The binder covers a surface where largely hydrophobic strands lie beside a glycine-rich loop, on an IS204/IS1001/IS1096/IS1165 DDE domain-containing transposase from Bacteroidales. The sequence shown may be just one domain of that protein. All structures and binding effects here are computational predictions, with no experimental measurement behind them.

Target: MNWNQLSHAEEWILFEKNIDPYVGIDEVSLSQGELYTILINKEKKGRSGSIIAIIKGTNIRTVTSVLLKLSRRRHFQVRKITLDMAPNMEQTARICFTAARRVTDRFHVQKLAYEAVQEMKVKAR

Starting binder, of 63 residues: MDEIMKLILKVMKELLEDNPSPDDMSDSDKELLKALYSAAKENGYEFSPDEEKIVEIYIKDLN

Backbone model:
């Protein structure tokens, strides 16, 4: 018997009931090089019920395998998605939320540039 | 559940570390920080008073 178990302990959470028509998909890069995909309800603006999903990884297969756990009703409920510039997120949105218009958000690029400026300005001891 | 909470808290920590002052953080990242904070509280995490003060300073303009 093959002892290779596919890990199903992906580090992810889903709050399916938090889905509304306007969703954002974001990538977060942590200091140790860890990447996460986060889905948020843009209508809630950070209030209670804003987080739809947090998923370790940004690989298309990883993210879609988690998002396909959502009911089909929820997949079609999403009508507008804001994305960062990452091509994987656009393809993920196209696969998982076929009824949604996709809008690109350039925010992630600005954050990286800001961090570089911050380092030059800080002559911290 | 512990692992999910650790994930939420880890992302919050990184957002704050990447943005040493509230002026450094975009409105989009403030919204994300607020969303993670709300999710952690909804799932039973109790932030210390100092942690709550820090988060509130970052998100106070988002209402």
């Amino acid at each position: 018997m093959n002892w290779n178990q596919l890990s199903h302990a992906e580090e992810w959470i889903l709050f399916e009931k938090n889905i509304d028509p306007y969703v954002g998909i974001d990538e977060v890069s942590l200091s140790q090089g860890e990447l996460y995909t986060i889905l948020i309800n843009k209508e809630k603006k950070g209030r209670s019920g804003s987080i739809i999903a947090i998923i370790k990884g940004t690989n298309i297969r990883t993210v879609t395998s988690v998002l396909l756990k959502l009911s089909r009703r929820r997949h079609f409920q999403v009508r507008k998605i804001t994305l960062d510039m990452a091509p994987n997120m656009e393809q993920t949105a196209r696969i998982c939320f076929t009824a949604a218009r996709r809008v690109t958000d350039r925010f992630h690029v600005q954050k990286l540039a800001y961090e570089a400026v911050q380092e030059m300005k800080v002559k911290a001891r | 559940m512990d692992e999910i909470m650790k994930l939420i808290l880890k992302v919050m920590k990184e957002l704050l570390e990447d943005n040493p002052s509230p002026d450094d953080m975009s409105d989009s990242d403030k919204e994300l920080l607020k969303a993670l904070y709300s999710a952690a509280k909804e799932n039973g995490y109790e932030f210390s008073p100092d942690e709550e003060k820090i988060v509130e300073i970052y998100i106070k303009d988002l209402n």

The binder meets the target with its first two helices. Each step makes substitutions in the running best, initially the starting binder, and is compared with it.

Q: Would you expect D29Q and A35I, both in helix 2, to destabilise the complex?

A: Yes, it is likely destabilised, and the starting binder stays. Asp29 has no steady contact, whereas Ala35 rests on target Ile51 and forms a backbone hydrogen bond with target Gly46. The variant has no reliable pose. Isoleucine may be too bulky for so close an approach, though its effect is not isolated.

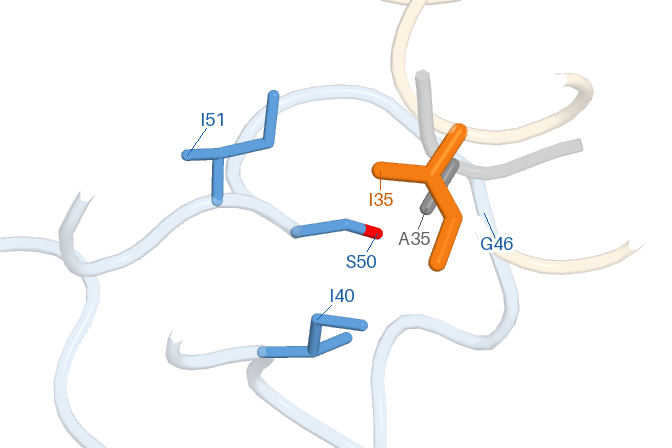
A35I near target Ile40, Gly46 and Ile51, with the old side chain gray, the new one orange and target residues blue. In every panel, a dashed line is a polar contact in that particular model; the text follows the consensus of the predictions, so the two can differ.

Q: Is the effect of N43Q, in helix 2, on affinity positive, negative or null?

A: Positive, as predicted, so Gln43 enters the running best. Asn43 grazes target Phe15, and the longer glutamine also brushes target Asn2. Such faint contacts explain little, but the pose shifts and binder Ile4 gains packing on target Leu6, which may matter more.

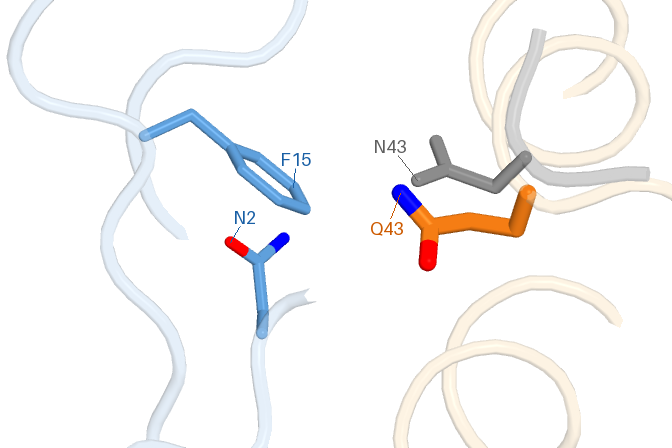
N43Q beside target Asn2 and Phe15.

Q: Are L7F in helix 1 and E42L in helix 2 predicted to strengthen or weaken binding?

A: They are predicted to weaken it greatly and are dropped. Leu7 lies against target Tyr36 and Ile54, while Glu42 hydrogen-bonds to target Ser48 and the Gly49 backbone. No dependable pose remains. Leucine cannot make those side-chain bonds, and phenylalanine may crowd the strands.

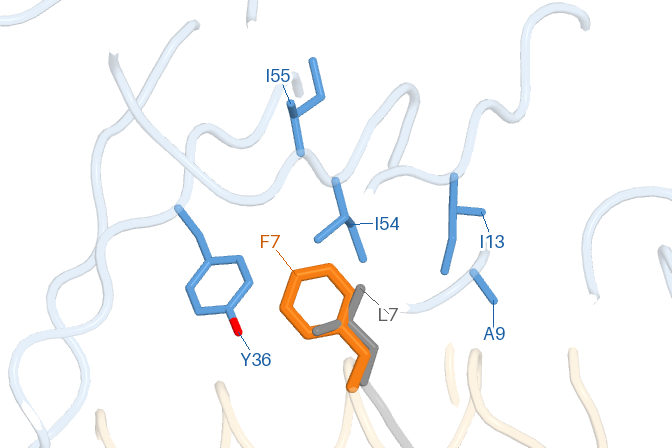
L7F among target Ile13, Tyr36 and Ile54.

Q: Would you expect N19F, in a loop, and L32I, in helix 2, to destabilise the complex?

A: No, it is likely stabilised, and both are kept. Position 19 has no steady contact before or after. Leu32 sits on target Ile38, whereas Ile32 meets target Asp26 and Val28. As the pose shifts, binder Ile8 and Glu31 gain target Ile13 and Ile40, while binder Lys10 and Val11 lose target Leu30 and Val28. The branched isoleucine may seat the helix better, but the credit belongs to the pair.

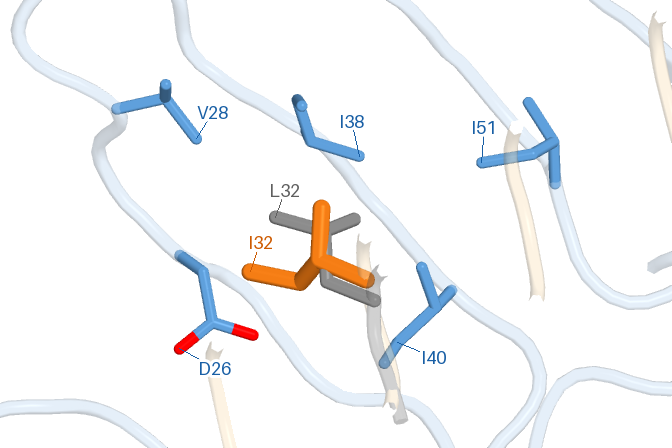
L32I with target Asp26, Val28 and Ile38.

Q: Is the effect of E3P in helix 1 and S38Y in helix 2 on affinity positive, negative or null?

A: The predicted effect is negative, and neither is kept. Pro3 removes a like-charge approach to target Glu10 and rests on target Leu6. Tyr38 keeps serine's packing on target Arg47 and adds Ser48, but loses the hydrogen bond to the target's Gly46 backbone, which binder Ala35 now engages. These exchanges do not clearly explain the decline.

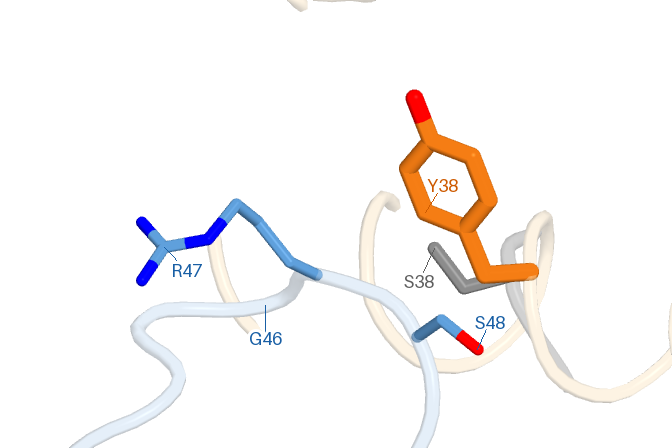
S38Y alongside target Gly46, Arg47 and Ser48.

Q: Are S28R in helix 2 and L62I in the tail predicted to strengthen or weaken binding?

A: They are predicted to weaken it, so the running best stands. Ser28 only skims target Asp26. Arg28 forms a salt bridge with it and hydrogen-bonds to target Ile25 and Thr82, but also nears the positive target Lys42. Repulsion or the cost of immobilising arginine may offset the gains. Position 62 has no steady contact, though it could affect the binder's fold.

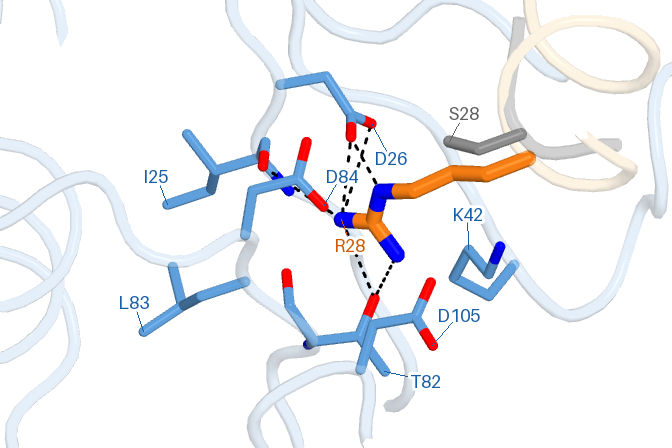
S28R near target Ile25, Asp26, Lys42 and Thr82.

Q: Would you expect E3P and E17R, both in helix 1, to destabilise the complex?

A: No, stability likely stays about the same, and the pair is set aside. Pro3 again trades proximity to target Glu10 for packing on Leu6. Arg17, like the glutamate before it, only grazes target Ser31, so its charge finds no partner.

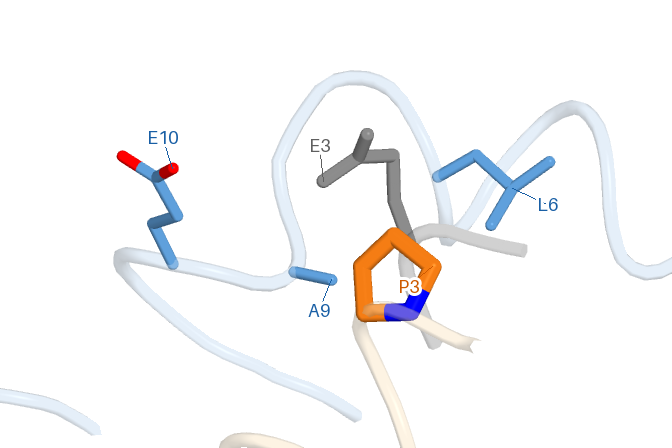
E3P beside target Leu6 and Glu10.

Q: Is the effect of E14G in helix 1 and D29M in helix 2 on affinity positive, negative or null?

A: The prediction is positive, and both carry forward. Glu14 lies on target Leu30 and hydrogen-bonds to Ser31; glycine merely brushes Leu30. However, binder Asp18 now bonds to the target's Ser31 backbone, and binder Leu15 gains target Val28. Met29 lightly touches target Glu27 and Val28, where aspartate had no steady contact. Removing a side chain may let its neighbours settle closer, and shedding two negative charges may also help.

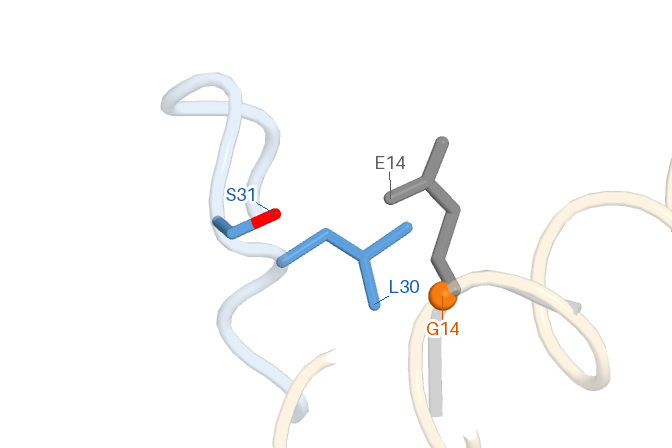
E14G next to target Leu30 and Ser31.

Q: Are L15D in helix 1 and L36P in helix 2 predicted to strengthen or weaken binding?

A: They are predicted to weaken it severely and are discarded. The leucines cover target Val28 and Ile51 respectively, and the variant cannot be placed with confidence. Burying aspartate is costly and proline disrupts the middle of a helix, so either could be responsible.

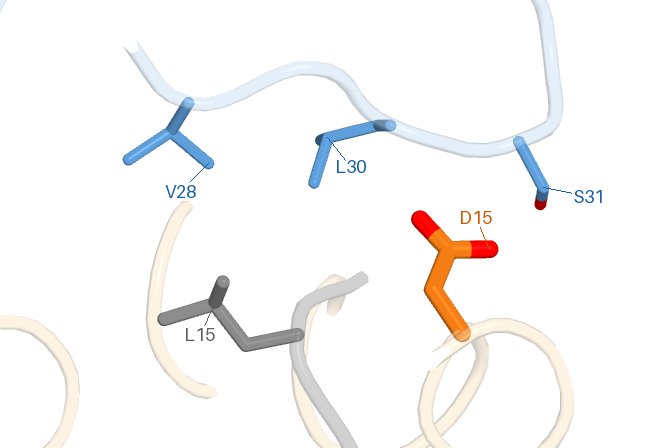
L15D near target Val28, Leu30 and Ser31, with the variant laid onto the earlier design's pose.

Q: Would you expect L7A in helix 1 and S38F in helix 2 to destabilise the complex?

A: No, stability is likely little changed, and neither is adopted. Ala7 gives up leucine's packing on target Ile13, Tyr36 and Ile54, only skimming Ala9 and Ile13. Phe38 exchanges the bond to target Gly46 for packing on Ser48. Binder Ala35 gains target Ile40 and Gly46, while binder Ile32 and Ala39 lose target Val28 and Ile51. Gains and losses may cancel.

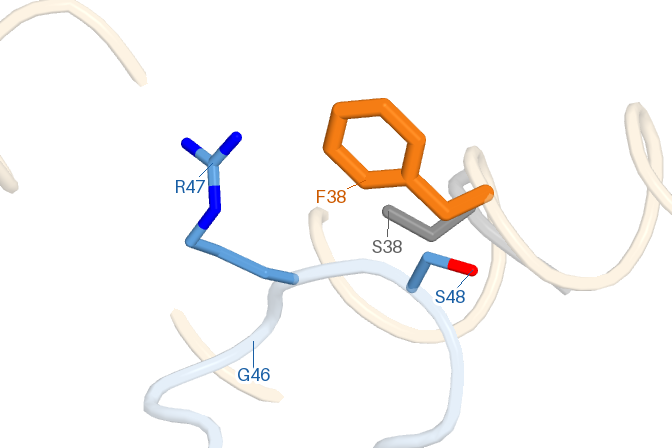
S38F alongside target Gly46, Arg47 and Ser48.

Q: Is the effect of I32F and E42K, both in helix 2, on affinity positive, negative or null?

A: It is predicted to be strongly negative, so both are dropped. Phe32 keeps target Val28 but swaps Asp26 for Ile38 and Ile40. Lys42 loses glutamate's hydrogen bonds to target Ser48 and Gly49. Binder Val11 and Ala39 also come off target Tyr36 and Ile51. The ring may wedge the surfaces apart, and lysine probably suits a loop bearing target Lys45 and Arg47 poorly.

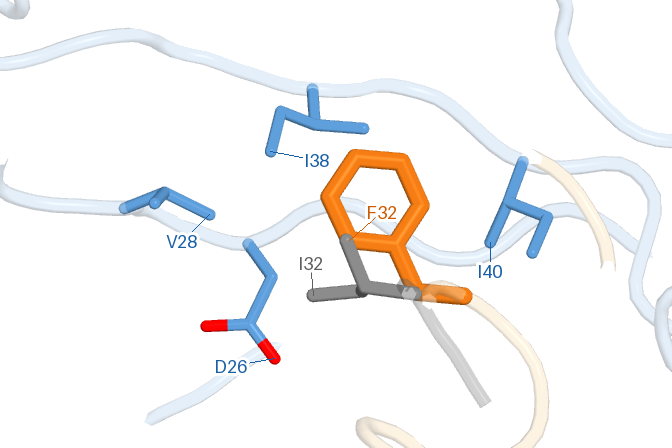
I32F among target Asp26, Val28, Ile38 and Ile40.

Q: Are V11F in helix 1 and Q43V in helix 2 predicted to strengthen or weaken binding?

A: They are predicted to weaken it sharply, leaving the running best unchanged. Val11 rests on target Tyr36, while Phe11 also reaches Val28, Leu30, Ile38 and Ile54. Val43 trades a faint touch on target Phe15 for packing on Trp3. Yet binder Leu15 and Ile32 lose target Val28, and binder Ala39 loses target Ile51, suggesting that the ring makes its contacts at its neighbours' expense.

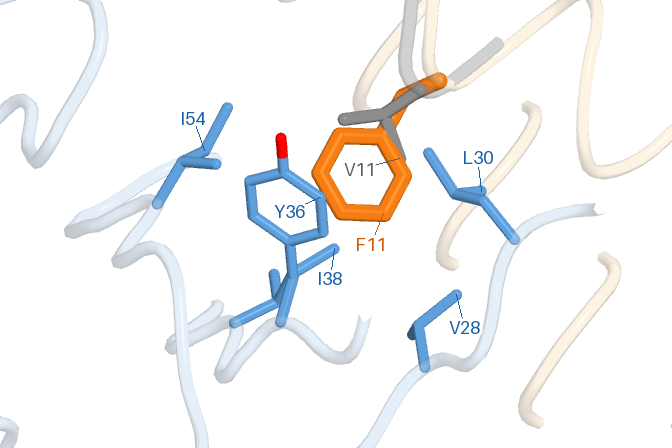
V11F among target Val28, Leu30, Tyr36, Ile38 and Ile54.

Q: Would you expect E3P and E17R, made in helix 1 of the current running best, to destabilise the complex?

A: No, it is likely stabilised, and both are kept. Pro3 again leaves target Glu10 for Leu6. Position 17 goes from grazing target Ser31 to hydrogen-bonding with it and forming a salt bridge with target Glu34, which binder Lys10 relinquishes. Binder Ser28 and Met29 gain target Met85 and Val28, although binder Leu7 loses target Tyr36. This pair was neutral before E14G and D29M, so Gly14 may have cleared room for arginine.

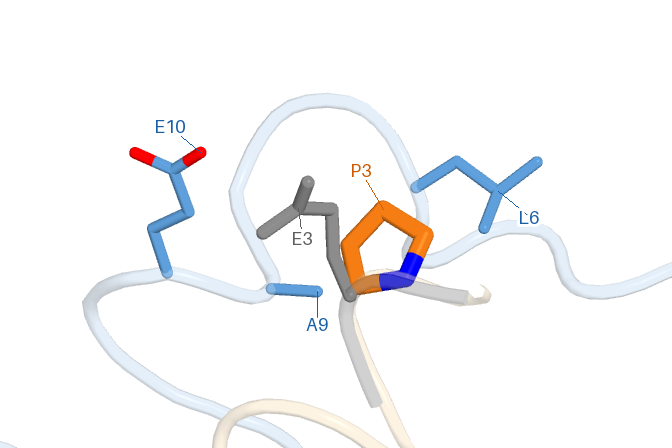
E3P with target Leu6, Ala9 and Glu10.

Q: Is the effect of E42D in helix 2 and N63S in the tail on affinity positive, negative or null?

A: Essentially null by prediction, and neither is retained. The shorter Asp42 still hydrogen-bonds to target Ser48, though it loses the packing there and the bond to Gly49. Ser63 gives up only a faint touch on target Lys45. An acid that reaches Ser48 may be enough.

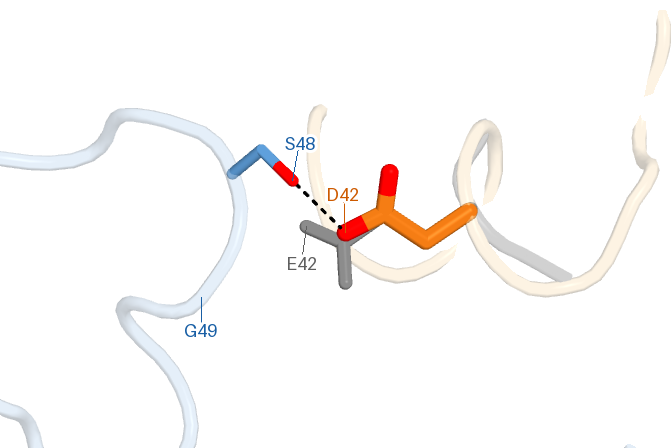
E42D beside target Ser48 and Gly49.

Q: Is S28R alone, in helix 2, predicted to strengthen or weaken binding?

A: Neither; predicted binding stays about the same, and serine remains. Arginine exchanges packing on target Met85 for salt bridges with target Asp26 and Asp105, while binder Glu31 loses target Lys45. Salt bridges may barely repay the cost of stripping water from their charges.

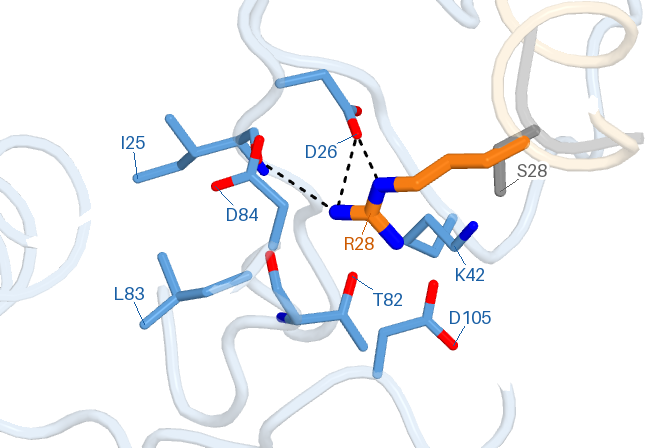
S28R near target Asp26, Lys42 and Asp105.

Q: Would you expect K34S, in helix 2, to destabilise the complex?

A: No, stability likely holds, and lysine stays. Both residues lie against target Gly46, and serine adds a backbone hydrogen bond there, perhaps merely replacing one to water.

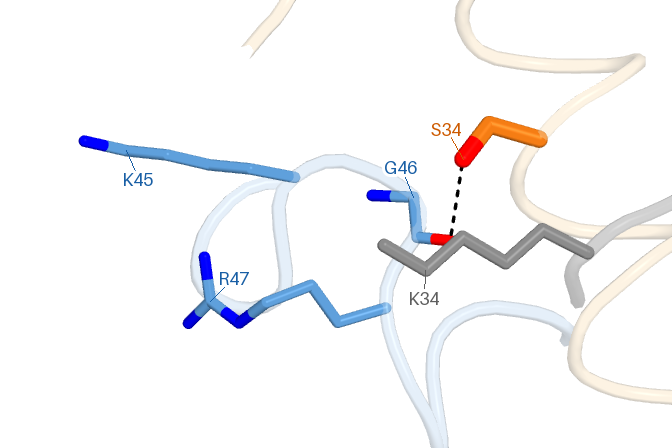
K34S by target Lys45, Gly46 and Arg47.

Q: Is the effect of L7Q and V11G, both in helix 1, on affinity positive, negative or null?

A: The computed effect is strongly negative, and both are discarded. Gln7 keeps target Ile13, meets Glu10 and hydrogen-bonds to Tyr36, but loses Ile54. Gly11 abandons target Tyr36 and only brushes Leu30. Binder Ile8 loses target Ile13, and binder Arg17 cedes target Glu34 to binder Lys10. A polar group beside a cavity probably undermines this hydrophobic patch, and glycine may loosen the helix.

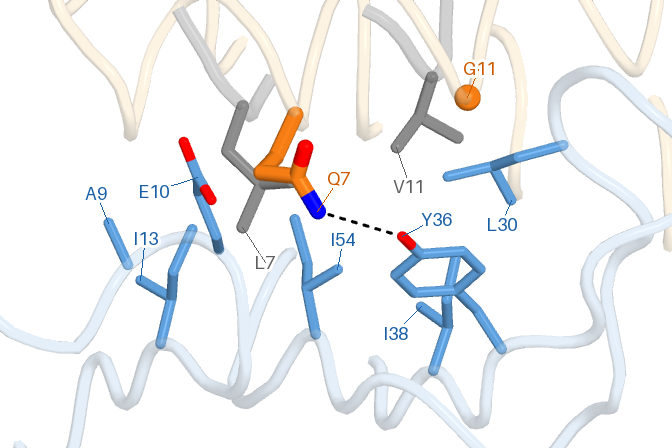
L7Q and V11G near target Ile13, Leu30, Tyr36 and Ile54.

Q: Is S38Y alone, in helix 2, predicted to strengthen or weaken binding?

A: Neither; predicted binding is about level, and serine stays. Tyrosine again lies on target Arg47 and Ser48 and forfeits the bond to Gly46. Binder Ala35 gains target Gly46 and Ile40, which may compensate.

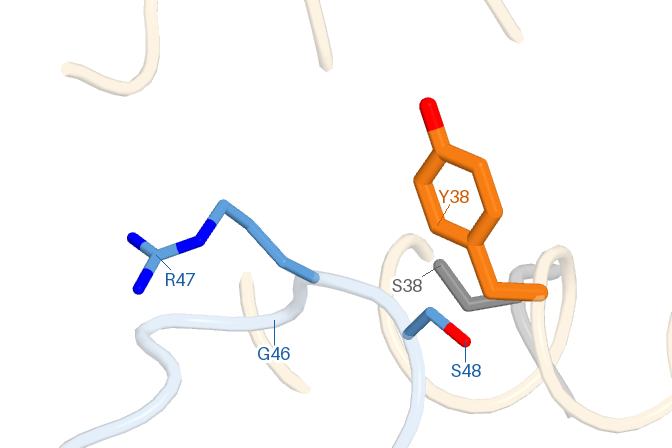
S38Y against target Gly46, Arg47 and Ser48.

The best design overall carries E3P, E14G, E17R, N19F, D29M, L32I and N43Q. It has a confidently modelled interface and is predicted to bind far better than the start.

Final binder: MDPIMKLILKVMKGLLRDFPSPDDMSDSMKEILKALYSAAKEQGYEFSPDEEKIVEIYIKDLN

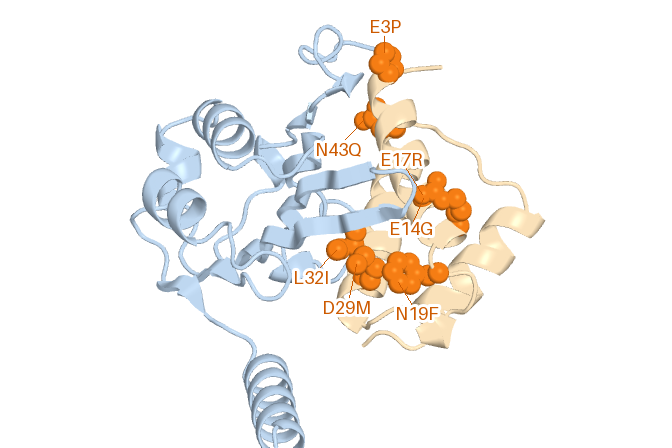
The final complex, with the target pale blue, the binder pale orange and side chains that differ from the start as orange spheres.

The predictions favor aliphatic side chains of moderate size across the hydrophobic surface. Binder Ile4, Leu7 and Ile8 surround target Ile13, Val11 covers target Tyr36, Leu15 covers target Leu30, and Ile32 sits on target Val28 and Ile40. Binder Leu36 and the small Ala35 and Ala39 enclose target Ile51.

At the edges they favor well-placed polar partners: binder Arg17 and Asp18 at target Ser31 and Glu34, with glycine at 14 nearby; binder Glu31 opposite target Lys42; and an acid at binder position 42 for target Ser48. Binder positions 28, 34 and 38 tolerate some change without predicted gain.

They argue against aromatic rings at binder positions 7, 11 and 32, extra bulk at 35, polar groups or glycine within the hydrophobic patch, proline at 36, and losing the acid at 42. Each warning rests on paired substitutions, so the individual causes remain inferences.